# Binder mutations at the helical face of a DUF6378 protein

The target is a bacterial DUF6378 domain-containing protein, possibly a single domain of it: MNKLRSEILSAADKLINEDKAKEHGKASITMRRVARLWEAYLDLPEGTITPADACAMMSLLKKARFRMKKSRDNIIDDCGYTALQGELEERS

The starting design is a 94-residue minibinder: DKKKDVKKILAFMDGFEAGIKEQDEIFDELEKKKKGKKLSKKAKKLLKKLGLEDVIEEAEDEEEIEMKIAKVVAKKLGKALLKKILKEDDDDDD

The two are predicted to dock like this:
Amino acid sequence: MNKLRSEILSAADKLINEDKAKEHGKASITMRRVARLWEAYLDLPEGTITPADACAMMSLLKKARFRMKKSRDNIIDDCGYTALQGELEERS
Amino acid sequence: DKKKDVKKILAFMDGFEAGIKEQDEIFDELEKKKKGKKLSKKAKKLLKKLGLEDVIEEAEDEEEIEMKIAKVVAKKLGKALLKKILKEDDDDDD
């Protein structure tokens, strides 16, 4: 019997290594583009939000969405963004 | 009204994630063009609708392209969100 927490973490690992990297190249490039969108929407200077910051902001967005609609997908996405945040912070 | 506030928050979250997808689609088409492939008619219509035709042909700096695309997508997101907010005010059935 696998633990439910392990299933969630495994799904997040699969998601960030297979689906998103395939469509957008490197994770850092993908999250840089998300950061530019946050900057443009919030009217902030370019470079204010790092790719790791964008991961944190998407993580918070998924937490808020989960509060409004209980879905495991939001939890899995949140775990994925947090893991990417950690990776991008350590490599930058 | 809390019901209206929740709808506005949901509209923003849905719109922002849709904006990420739209931005990704534009970058996918740009990658095809850089590899020597022709842009589809659908892609040309999208770029024209967004006012990005000249940016794509003239810009050489990837960061410049990224910022210009982000600004166009963010502006579209803001207009769509504003329209939803104004429509919700008109549909006051409470």

The site is mostly helical. Target residues Val34, Leu37, Trp38, Ala40, Tyr41, Met58, Leu61, Ala64 and Met68 form a largely nonpolar surface, accompanied by the basic Arg32, Arg33, Arg36, Lys62 and Arg65 and the acidic loop residues Asp43 and Glu46. The binder meets it with helices 1 and 4.

All structures here are computed, and every effect on binding is an estimate that no experiment has checked. Each mutant is compared with the baseline, the best design up to that point. Mutations are always in the binder.

## Glu17 to Asp, Ile20 to Gln and Asp24 to His

Together these helix 1 mutations are predicted to bind far worse. The shorter Asp17 keeps the salt bridge to target Arg65 but loses the one to Lys62. Polar Gln20 still meets target Met58 but gives up Val34, and position 24 makes no steady contact either way. Lost reach and lost nonpolar surface may both contribute.

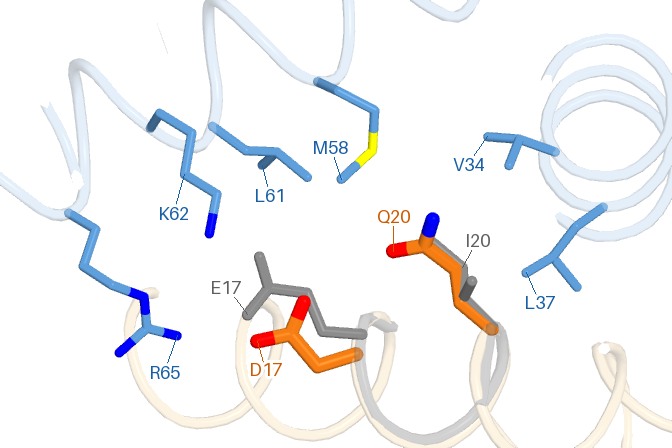
Ile20 to Gln and Glu17 to Asp near target Val34, Met58, Lys62 and Arg65, with old side chains gray, new ones orange and target residues blue. Dashes in these pictures mark polar contacts in a single prediction; the discussion ignores those that don't recur across predictions.

## Val6 to Glu

With Glu at position 6, the design is predicted to bind better and becomes the baseline. Val6 has no steady partner, and Glu6 only grazes target Met68, which explains little. Glutamate may favor the helix or suit an exposed position better than valine.

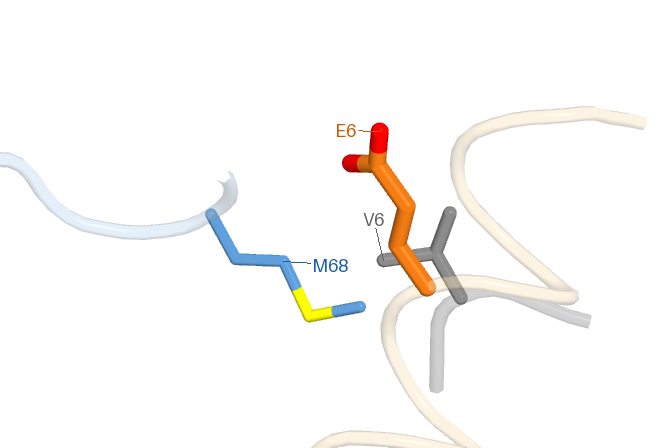
Val6 to Glu beside target Met68.

## Ile9 to Leu

Exchanging Ile9 for Leu leaves predicted binding about the same, and Ile stays. Both isomers rest against target Met68, which seems indifferent to where the side chain branches.

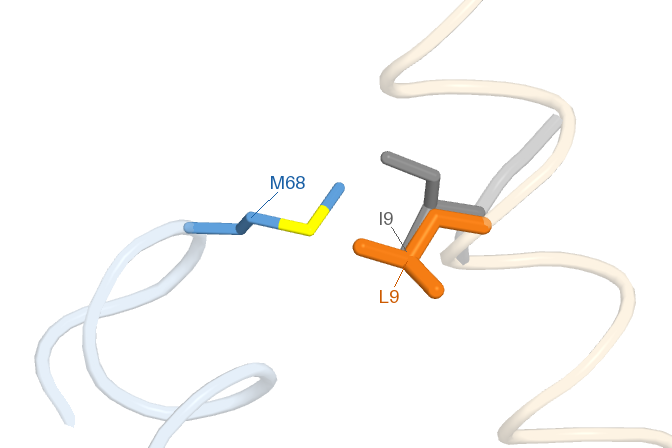
Ile9 to Leu beside target Met68.

## Met13 to Ile, Met67 to Val and Val73 to Ile

This triple mutant is predicted to bind better, and all three mutations are carried forward. On helix 1, Ile13 retains target Leu61, Ala64 and Arg65, but loses Met68 and a backbone hydrogen bond involving Arg65. On helix 4, positions 67 and 73 keep their target partners, Glu46 and Leu37. Binder Gln23 also settles against target Arg33. Replacing flexible methionines may lower the cost of ordering the interface, but no single mutation can be credited.

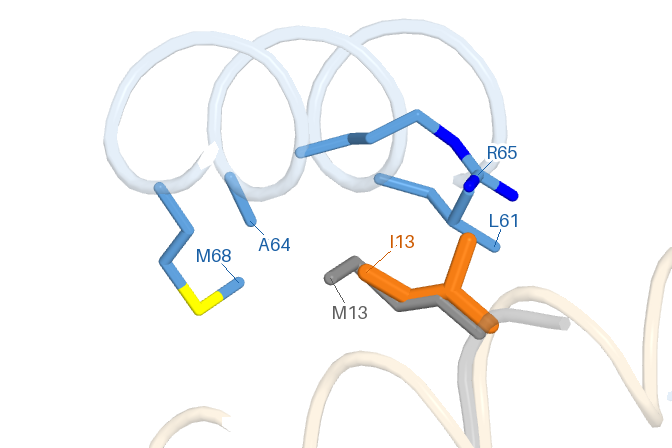
Met13 to Ile among target Leu61, Ala64, Arg65 and Met68.

## Lys7 to Arg

Arg in place of Lys7 makes little difference to predicted binding and is not kept. The charge is conserved, and neither helix 1 side chain steadily engages the target.

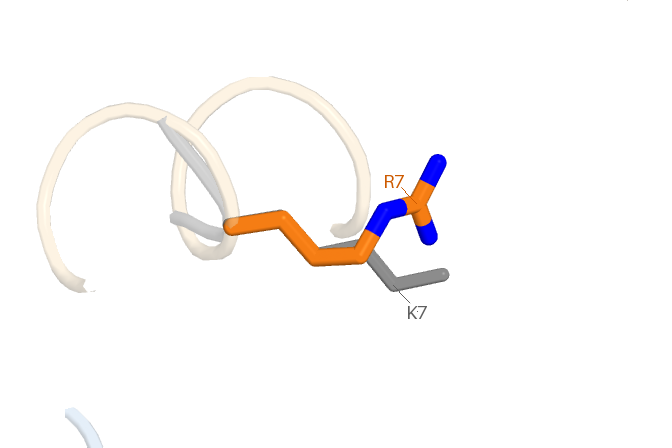
Lys7 to Arg, with no target residue near enough to draw.

## Ile9 to Leu in the Ile13 background

Leu9 is again predicted to bind about as well as Ile9, which remains. Contact with target Met68 persists, so the change at nearby binder position 13 has created no evident preference.

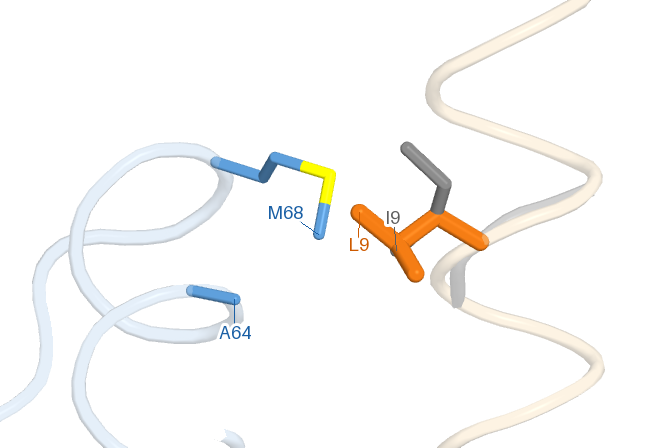
Ile9 to Leu near target Ala64 and Met68.

## Gly78 to Lys

The Lys78 mutant is predicted to bind better and takes over as the baseline. Glycine offers the target no steady contact from this part of helix 4. Lysine lies along target Tyr41, hydrogen-bonds to the backbone of Ala40 and Tyr41, and forms a salt bridge with Asp43. Binder Phe16 also gains contact with Tyr41. Lysine probably suits this spot because its hydrocarbon stem covers the ring while its charged tip reaches the polar groups beyond.

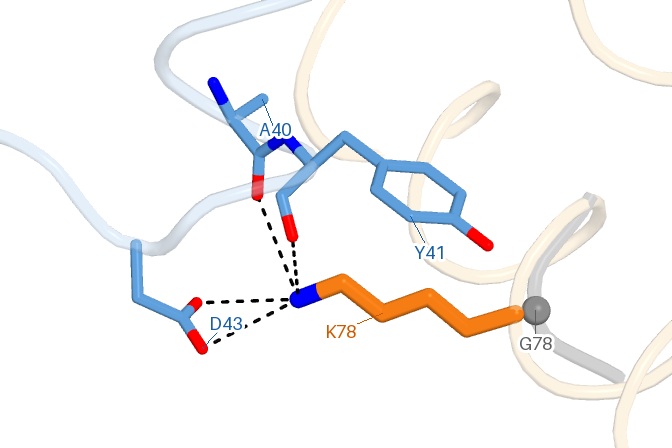
Gly78 to Lys beside target Ala40, Tyr41 and Asp43.

## Phe27 to His, Ala74 to Met and Lys78 to Met

Predicted binding is far worse for this combination. No reliable bound arrangement emerges, so only the old contacts offer clues. Phe27 lies against target Arg33, and the small Ala74 against Ala40 and Tyr41, where Met may be too bulky. Met78 also lacks the amino group needed to pair with target Asp43.

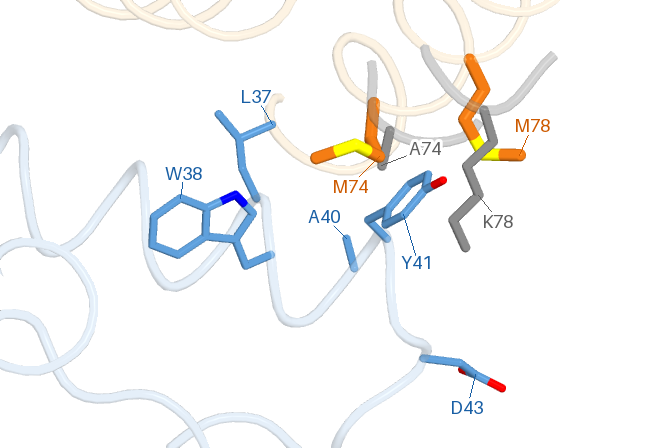
Ala74 to Met and Lys78 to Met near target Leu37, Ala40, Tyr41 and Asp43.

## Glu17 to Phe, Ala70 to Ser and Lys71 to Leu

These three mutations yield a design predicted to bind far worse, and its placement on the target is uncertain. Phe cannot replace the salt bridges from Glu17 to target Lys62 and Arg65, a plausible cost. In the baseline, Ala70 sits against target Arg36 and Lys71 just brushes Ala40; their share in the result is unknown.

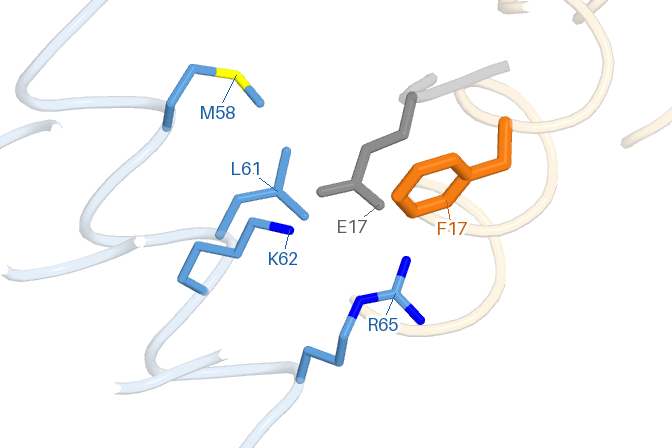
Glu17 to Phe, overlaid on the baseline's pose, near target Met58, Leu61, Lys62 and Arg65.

## Ile73 to Leu

Leu73 is predicted to bind much like Ile73 and is not adopted. Its contact with target Leu37 is fainter, binder Phe16 leaves target Tyr41, and binder Glu63 loses a salt bridge to target Arg32. Those interactions appear dispensable here.

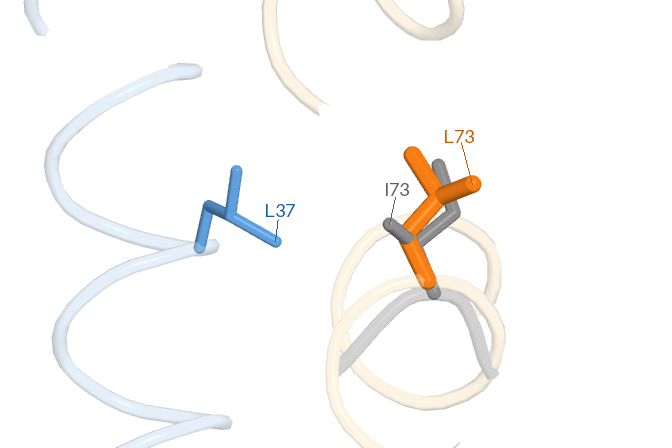
Ile73 to Leu beside target Leu37.

## Glu6 to Asp, Leu10 to Lys and Asp28 to Glu

The predicted effect of this helix 1 trio is neutral, and the baseline stands. Glu6, by now seated against target Met68, and Leu10 both pass that contact to their replacements. Position 28 loses only a glancing approach to target Lys26. The edge around Met68 seems to tolerate charged side chains.

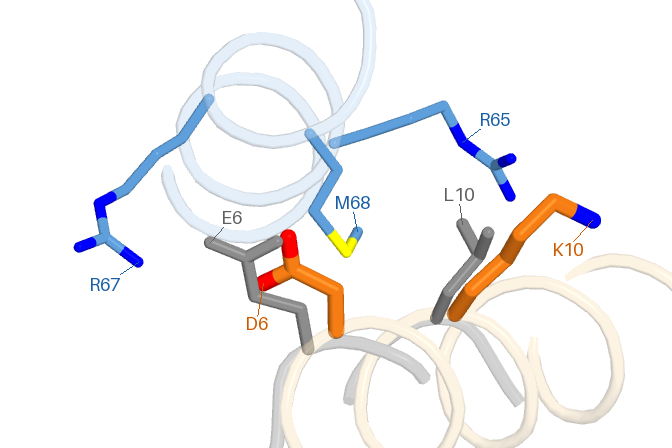
Glu6 to Asp and Leu10 to Lys near target Arg65, Arg67 and Met68.

## Phe27 to Leu, Ala74 to Leu and Leu81 to Phe

The design carrying all three is predicted to bind far worse. Leu27 still meets target Arg33, and Leu74 still meets Ala40 and Tyr41, while position 81 loses a faint contact with Tyr41.

Other contacts shift. Binder Asp24 and Asp28 gain salt bridges to target Arg33, and Asp28 also pairs with Lys26. Binder Glu62 loses target Arg33, Glu63 loses Arg32, and Phe16 loses Tyr41. A bulky residue at 74 may displace helix 4, which would also fit the Met74 mutant, though neither isolates that position.

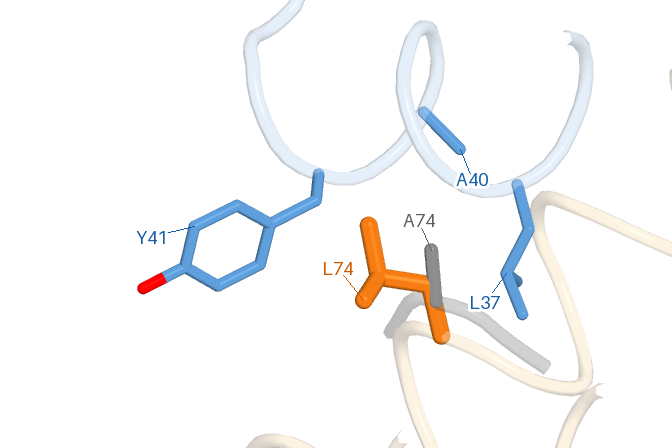
Ala74 to Leu against target Leu37, Ala40 and Tyr41.

## Leu10 to His, Phe12 to Ile and Glu17 to Ala

This set of helix 1 mutations is predicted to bind worse. His10 maintains contact with target Met68. Ile12, however, loses target Trp38 and scarcely reaches Tyr41, while Ala17 forfeits the salt bridges to Lys62 and Arg65. Either the aromatic or the electrostatic loss could be responsible.

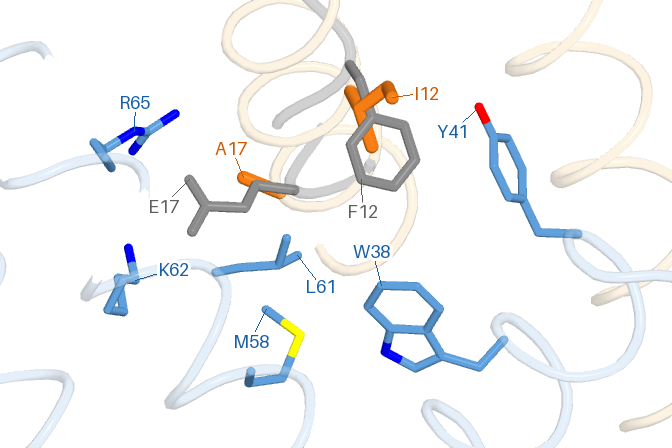
Glu17 to Ala and Phe12 to Ile near target Trp38, Tyr41, Lys62 and Arg65.

## Phe16 to His, Glu31 to Asp and Leu77 to Ile

Worse binding is predicted when these mutations are combined. His16 retains target Trp38 and Tyr41 but loses Leu37, which Ile77 now touches in addition to Tyr41. Binder Lys78 loses its hydrogen bond to the target Ala40 backbone, and position 31 has no steady partner. The smaller, more polar histidine ring may suit this hydrophobic patch poorly.

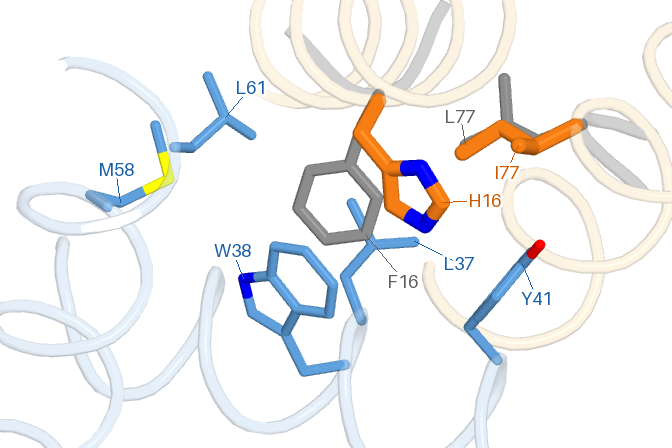
Phe16 to His and Leu77 to Ile around target Leu37, Trp38 and Tyr41.

## Phe12 to Tyr

Tyr12 alone is predicted to bind worse. Phe12 nestles against target Trp38 and Tyr41, whereas Tyr12 retains only a marginal contact with Tyr41. The added hydroxyl may be hard to accommodate, whether through its size or the cost of removing it from water.

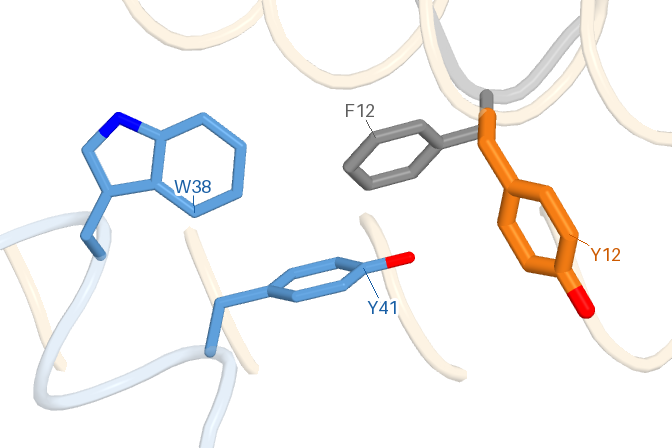
Phe12 to Tyr beside target Trp38 and Tyr41.

## Ile9 to Glu, Phe12 to Tyr and Glu62 to Gln

This mutant is predicted to bind worse than the baseline. Glu9 keeps contact with target Met68. Neutral Gln62, on helix 4, gives up the salt bridges to target Arg32 and Arg33. Tyr12 does meet both Trp38 and Tyr41 here, so lost ring contact is not a general explanation for the Tyr12 mutants.

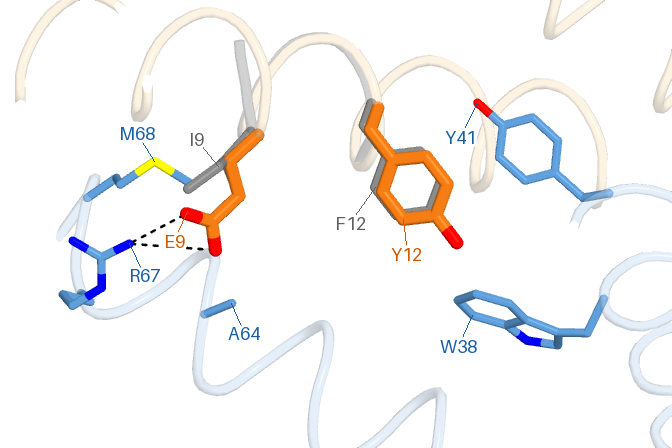
Phe12 to Tyr and Ile9 to Glu near target Trp38, Tyr41 and Met68.

## The resulting design

The best design combines Val6 to Glu, Met13 to Ile, Met67 to Val, Val73 to Ile and Gly78 to Lys. It is predicted to bind far better than the start, with a confidently modeled interface.

Its sequence is: DKKKDEKKILAFIDGFEAGIKEQDEIFDELEKKKKGKKLSKKAKKLLKKLGLEDVIEEAEDEEEIEVKIAKVIAKKLKKALLKKILKEDDDDDD

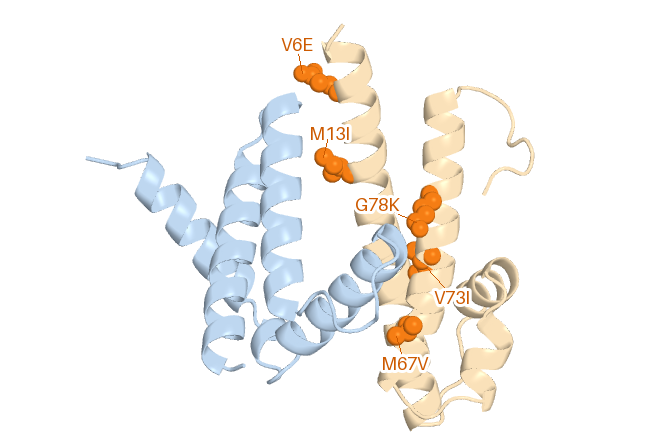
The final complex, with the target pale blue, the binder pale orange and side chains that differ from the start as orange spheres.

## What the target asks of a binder

The predictions favor a nonpolar center. Binder Phe12 and Phe16 cover target Trp38 and Tyr41, with aliphatic residues at 13, 20, 73 and 77 on the surrounding surface. At binder position 78 they favor lysine, which spans target Tyr41 and reaches Asp43. Positions 6, 9 and 10, around target Met68, are more permissive.

The favored design also answers the target's basic residues with acids: Asp14 and Glu17 at the Lys62 and Arg65 patch, and Glu62, Glu63 and Glu66 at the Arg32 and Arg33 patch, where binder Gln23 and Phe27 also lie.

The predictions argue against Tyr at 12. More tentatively, since the evidence comes from combined mutations, they disfavor polar residues at 16 or 20, shortening or neutralizing Glu17, neutralizing Glu62, and enlarging Ala74.